Student: The target is a STAS domain-containing protein from Methylophilaceae: MQIIQKEDAWHLSGDLVVKNITQVLDASKLLEMPANLQLDFAEVSEVDTSAISLILEFQRRAIQQHTQVIVLNVPDNLLSLMQLYGVETFIVRS

The starting design is a 94-residue minibinder: MSVDEIVEYGSEYLKKNGGVVLSDKTKDLIKKAIRSMLEDGLISEKQLEKQFEKVKNNKEKILRFFELFIGYLNTKQGNMKDFLEFRKIIKKAQ

Predicted starting complex, target first:
Amino acid sequence: MQIIQKEDAWHLSGDLVVKNITQVLDASKLLEMPANLQLDFAEVSEVDTSAISLILEFQRRAIQQHTQVIVLNVPDNLLSLMQLYGVETFIVRS
Amino acid sequence: MSVDEIVEYGSEYLKKNGGVVLSDKTKDLIKKAIRSMLEDGLISEKQLEKQFEKVKNNKEKILRFFELFIGYLNTKQGNMKDFLEFRKIIKKAQ
């Protein structure tokens, strides 16, 4: 599974790209979102724009539940994409 | 700048400077996608304007900026069809 919950964290792994992002989204619907979700990218490999879309969708869910998402261990390739797309300031990181 | 003005400005820039012509259908999709992110509270109008100012004079950055919003909307809908179609436009523009 590319998304696994442990306590208040969701741990993502492998490639987060358009061809598999809906599978990750579907798997996430089976998880209970904690009040202060830690979204951990430590084991993520390849990314494209859909990885950013995944983060934004989780943030939308958190807003609806009056909670928040903090993104952890952002790899350099994902940070570069955030900067390229001009969304670095929209995403709360630690 | 309003959402409509941002999309029209970017579209005219792509046409004039990059040989990329966005259909009215595609422009309307992008407008809808941007409004969706604003309505969901993920960005403010001020943040949107500030980020567009950084990209508005660069073909690749404009295309990636629009792609981001389409990707978000499609992720929310659970269907990446429009995102994949827009990526074809980006690929042809390279």

Where do they meet?

Tutor: The binder's helix 4 lies across target T49, S53, L56, Y85 and V87. On one side, helix 5 meets target V18, I21 and D48. On the other, helices 2 and 3 and their connecting loop reach target L56, R60 and F90. All structures and binding effects here are computed predictions, not measurements.

Student: The first step is F83H, in helix 5, where the phenylalanine rests against target V18 and T49. Before I order it, does it hurt binding?

Tutor: No, it is predicted to help, and this design becomes the current lead. H83 trades that packing for a hydrogen bond to target T49, while binder R87 gains contact with target V18. A compact polar ring may suit this partly polar patch better.

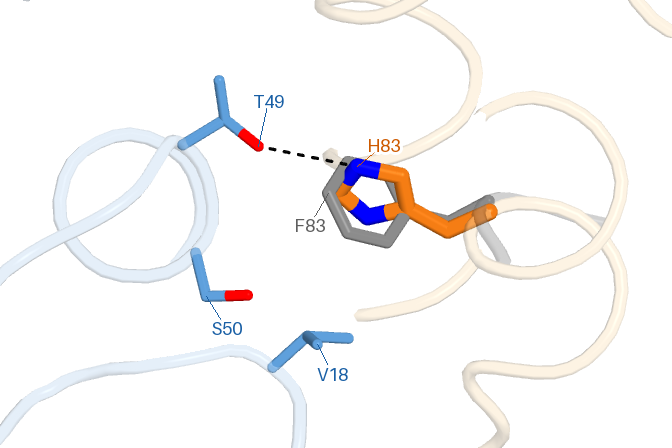
Binder replacement F83H near target V18, T49 and S50, with the old side chain gray, the new one orange and target residues blue. Dashes in these pictures mark polar contacts in a single prediction; the text counts only contacts that most of the models share.

Student: Binder L42, in the loop, sits against target L56, Q59 and R60. Is L42A harmful or helpful to the complex?

Tutor: Very harmful in the prediction, so leucine stays. Alanine loses those contacts and only grazes target F90. Its methyl group is probably too short to cover the surface that leucine buries.

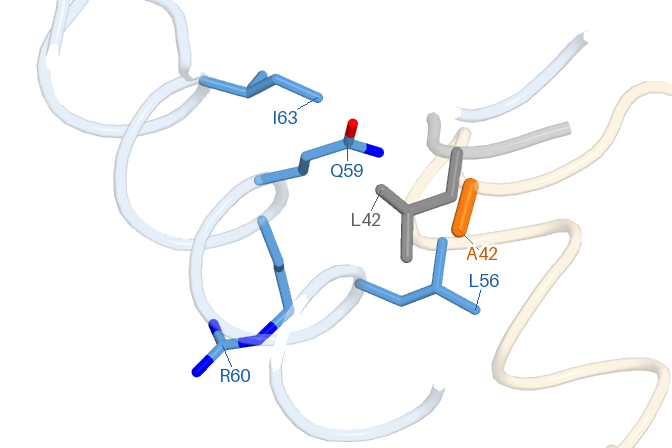
Binder replacement L42A near target L56, Q59, R60 and I63.

Student: Binder M80, in helix 5, touches target V18, I21 and T22. How does M80F stack up against the current lead?

Tutor: Behind it on predicted binding. Of those partners, phenylalanine keeps only I21. A rigid ring likely follows this surface less well than flexible methionine.

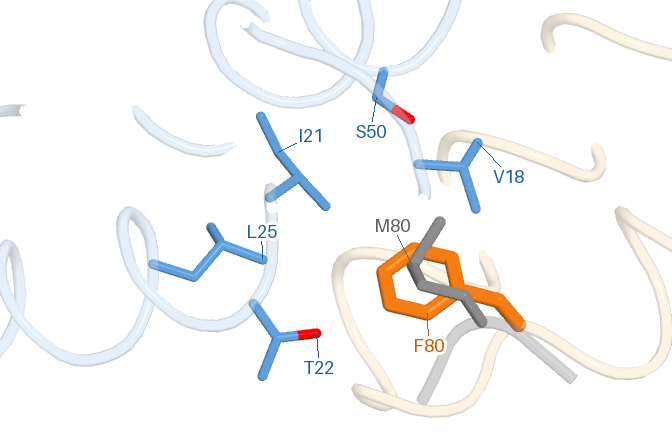
Binder replacement M80F near target V18, I21 and T22.

Student: Binder H83 hydrogen-bonds to target T49. Is the H83R version a better binder than the current lead?

Tutor: No, it is predicted to be poorer. Arginine touches target V18, forms a salt bridge with D48 and hydrogen-bonds to T49 and S50. However, binder E67 and G71 lose their hydrogen bonds to target T49 and S53, respectively. The long side chain may gain its contacts at the expense of helix 4's fit.

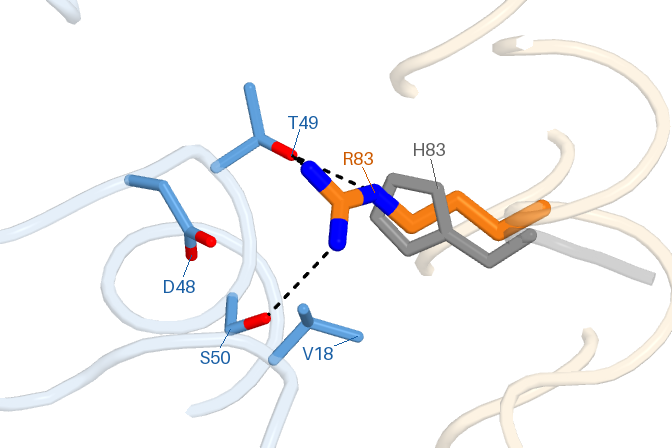
Binder replacement H83R near target V18, D48, T49 and S50.

Student: Binder E67, in helix 4, hydrogen-bonds to target T49 and Y85. Does E67D hurt binding?

Tutor: Yes, predicted binding suffers. Aspartate keeps the charge and the bond to target T49, but loses the one to Y85. Being a carbon shorter, it may reach this patch less comfortably.

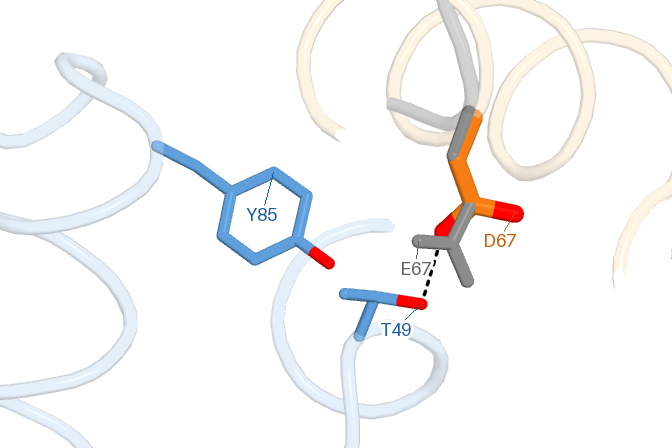
Binder replacement E67D near target T49 and Y85.

Student: Back at binder M80, which lies against target V18, I21 and T22, is M80Y harmful or helpful?

Tutor: Harmful, as modelled, so methionine stays. Tyrosine retains target V18 and I21 but loses T22. Both rings fall short, suggesting that a flexible chain fits better here.

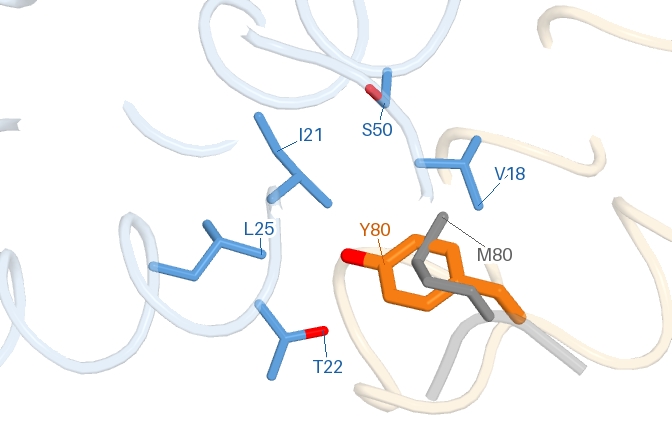
Binder replacement M80Y near target V18, I21 and T22.

Student: Binder T75, in helix 4, contacts target L25 and S53. How does T75W compare with the current lead?

Tutor: Far behind it in the prediction. Tryptophan adds target I21 and L54, but the backbone hydrogen bonds from binder G71 and Y72 to target S53 disappear, as does binder E67's bond to target T49. The bulky ring probably wedges helix 4 out of position.

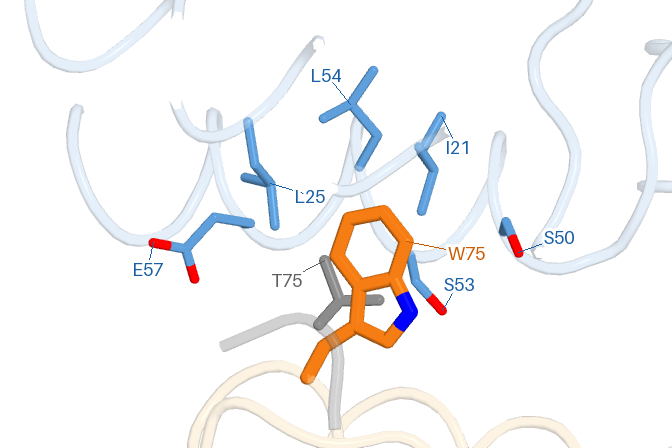
Binder replacement T75W near target I21, L25, S53 and L54.

Student: Binder R64, also in helix 4, leans on target Y85. Does R64I make a better binder?

Tutor: No, the two are predicted to be on par, so arginine stays. Isoleucine touches target L84 and Y85, suggesting that nonpolar contact serves without the charge. Binder H83 also trades its hydrogen bond to target T49 for packing, so that bond may not fully explain histidine's advantage.

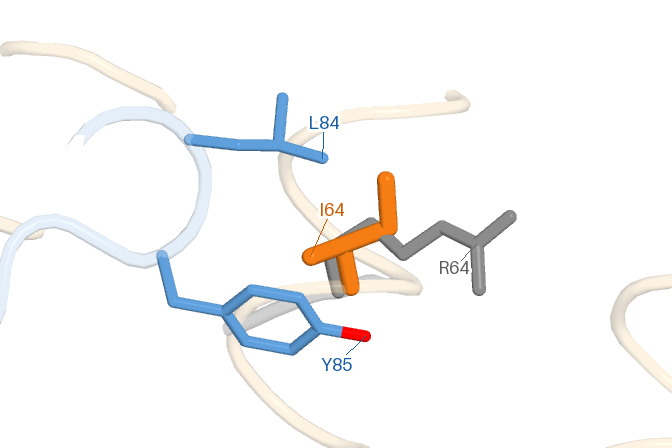
Binder replacement R64I near target L84 and Y85.

Student: Binder Y72, in helix 4, touches target L56, and its backbone hydrogen-bonds to target S53. Before Y72N goes on an order sheet, does it hurt binding?

Tutor: No, it is essentially neutral in the prediction. Asparagine keeps target L56 and hydrogen-bonds to R60, perhaps offsetting the loss of the backbone bonds from binder positions 71 and 72 to target S53.

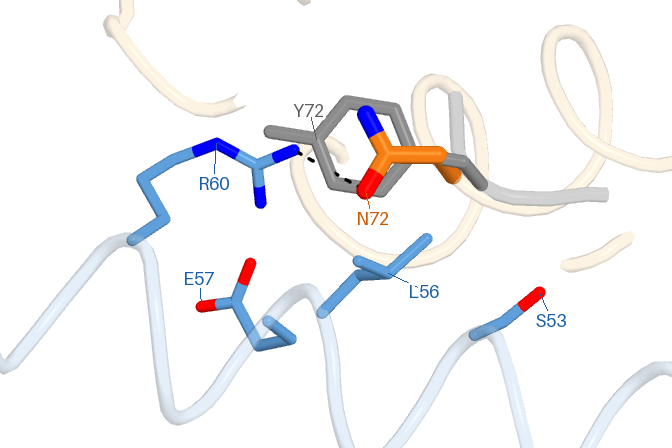
Binder replacement Y72N near target S53, L56 and R60.

Student: Is Y72H, replacing that same tyrosine beside target S53 and L56, harmful or helpful?

Tutor: Neither; computed binding is about the same, and tyrosine stays. Histidine keeps target L56 but loses the backbone bond to S53. All three residues touch L56, which may be what this position mainly needs.

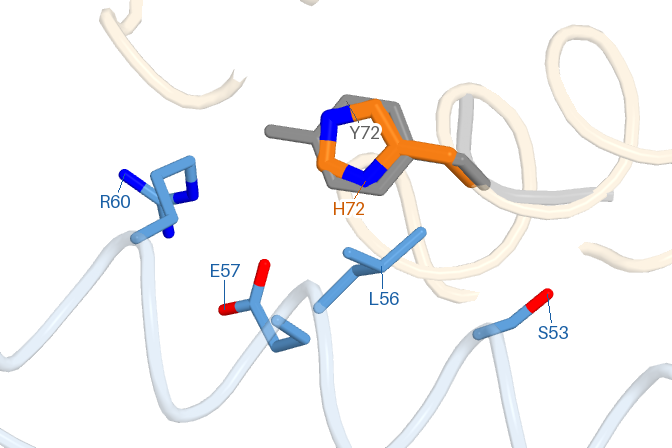
Binder replacement Y72H near target S53, L56 and R60.

Student: Binder L68, in helix 4, meets target Y85 and V87. How does L68I stack up?

Tutor: Roughly level with the current lead on predicted binding, and it is not kept. Isoleucine holds those contacts and adds target T49 and I52. With the same size and greasy character, it may simply redistribute the packing.

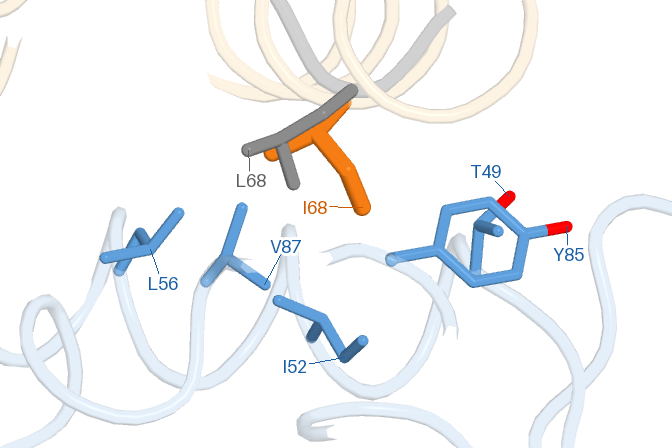
Binder replacement L68I near target T49, I52, Y85 and V87.

Student: Binder Q47, in helix 3, rests on target F90. Is the Q47D version a better binder?

Tutor: No, they are on par as modelled, so glutamine remains. Aspartate still touches target F90, suggesting some tolerance for a shorter, charged side chain.

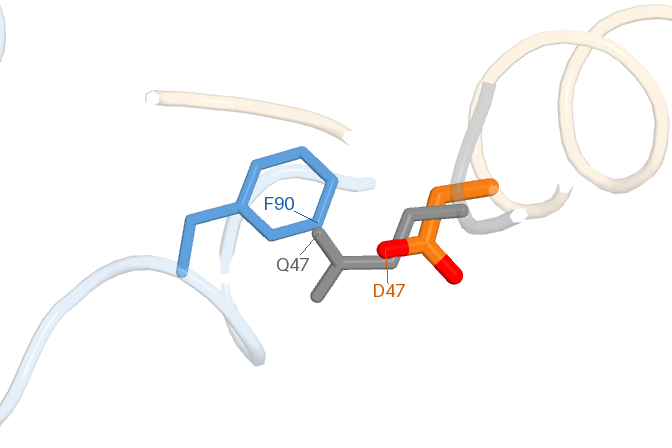
Binder replacement Q47D near target F90.

Student: Returning to binder L68, against target Y85 and V87, does L68T hurt binding?

Tutor: No, it is predicted to help greatly, and it joins F83H in the current lead. Threonine itself touches only target V87, but binder M37 gains target L56 and F90, and binder L42 gains target I63. A smaller residue may let the neighboring helix and loop settle closer, though the contacts don't explain so large a gain. Binder E67 also loses its bond to target Y85, so that bond appears dispensable here.

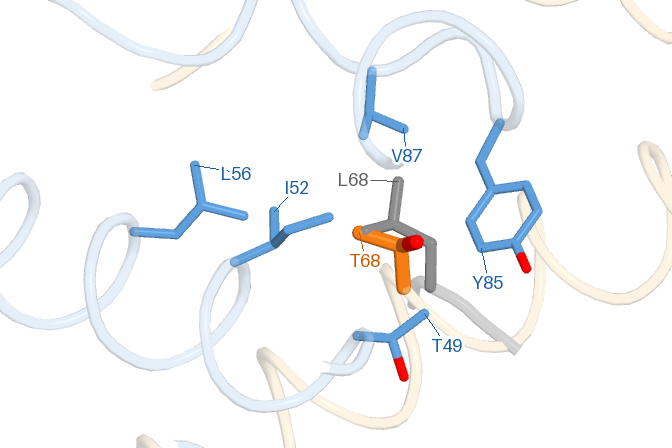
Binder replacement L68T near target I52, L56, Y85 and V87.

Student: Binder R87, in helix 5, touches target V18, forms a salt bridge with D48 and hydrogen-bonds to T49. Is R87K harmful or helpful?

Tutor: Roughly neutral in the prediction, so arginine stays. Lysine loses the hydrogen bond but preserves the packing and salt bridge. Positive charge on a long chain is plausibly enough.

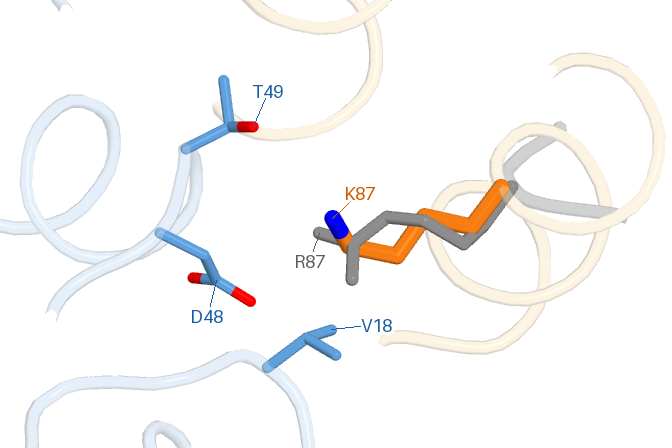
Binder replacement R87K near target V18, D48 and T49.

Student: Binder Q51, in helix 3, contacts target G86, T89 and F90, and hydrogen-bonds to the backbone of G86. Where does Q51A stand against the current lead?

Tutor: About level on predicted binding, and it is not adopted. Alanine keeps only target F90, and binder Q47 loses its hold on target T89 and F90. These polar contacts may add little because water competes for them.

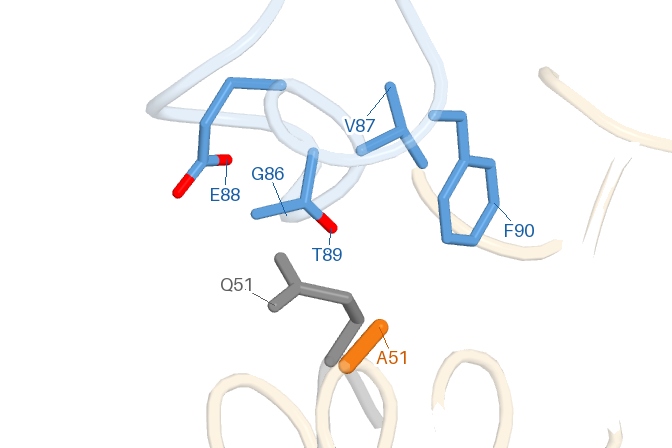
Binder replacement Q51A near target G86, T89 and F90.

Student: Binder T75 now touches target L25, S53 and E57. Is the T75A version a better binder than the current lead?

Tutor: Yes, it is predicted to be better, and it is carried forward. Alanine keeps target L25 and S53 while giving up E57, and target F90 gains binder F65 while losing binder M37. Together with the tryptophan result, this suggests a tight space that favors a small side chain.

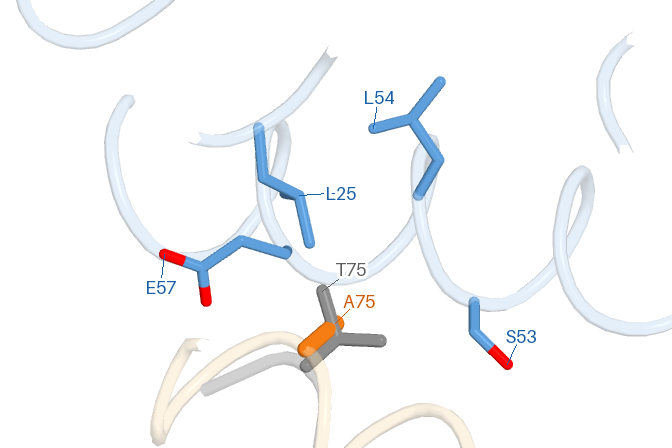
Binder replacement T75A near target L25, S53 and E57.

Student: Binder I70, in helix 4, makes no lasting contact with the target. Does I70V hurt binding?

Tutor: No, it is predicted to be essentially neutral, and isoleucine stays. Valine makes no lasting contact either, which probably explains the indifference.

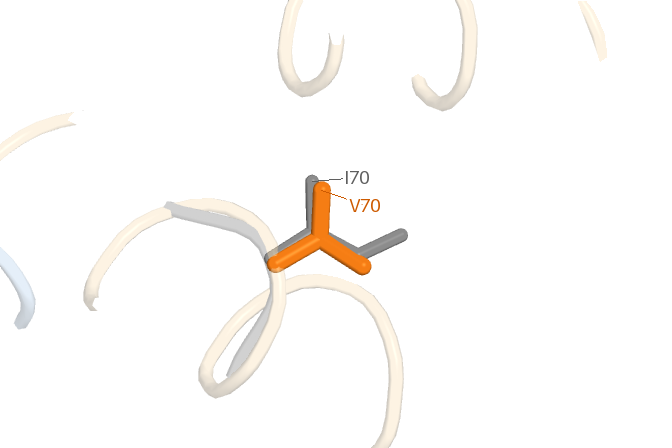
Binder replacement I70V, with no target residue close enough to be drawn.

Student: Which design is best overall?

Tutor: The one carrying L68T, T75A and F83H. It is predicted to bind far better than the start, with a confidently modelled interface.

Its sequence is: MSVDEIVEYGSEYLKKNGGVVLSDKTKDLIKKAIRSMLEDGLISEKQLEKQFEKVKNNKEKILRFFETFIGYLNAKQGNMKDHLEFRKIIKKAQ

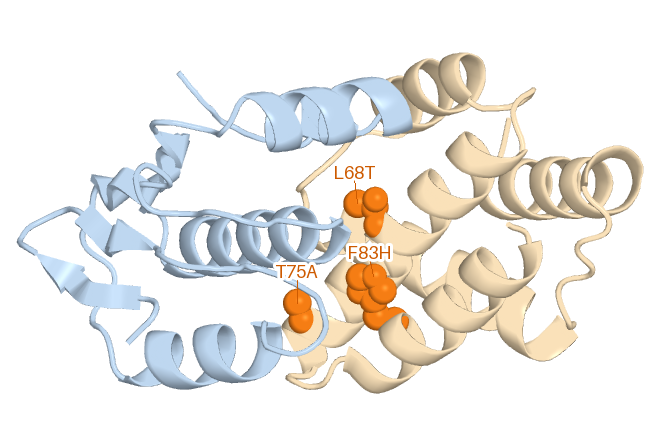
The whole final complex, with the target pale blue, the binder pale orange and the side chains changed by L68T, T75A and F83H as orange spheres.

Student: So what does this target want from a binder?

Tutor: The predictions favor small side chains at two places on binder helix 4: threonine at 68, against target V87, and alanine at 75, against target L25 and S53. On the flanks they favor longer nonpolar ones: leucine at binder 42, by target Q59, R60 and I63, and flexible methionine at binder 80, by target V18 and I21. Around target D48 and T49, they favor glutamate at binder 67 and histidine at 83, with either arginine or lysine at 87. Binder positions 47, 51, 64, 70 and 72 tolerate the replacements tried.

They disfavor trimming binder 42 to alanine, shortening 67, placing a bulky ring at 75 or 80, and putting arginine at 83. Extra contacts from one side chain are not expected to help if they unsettle the fit of its neighbors.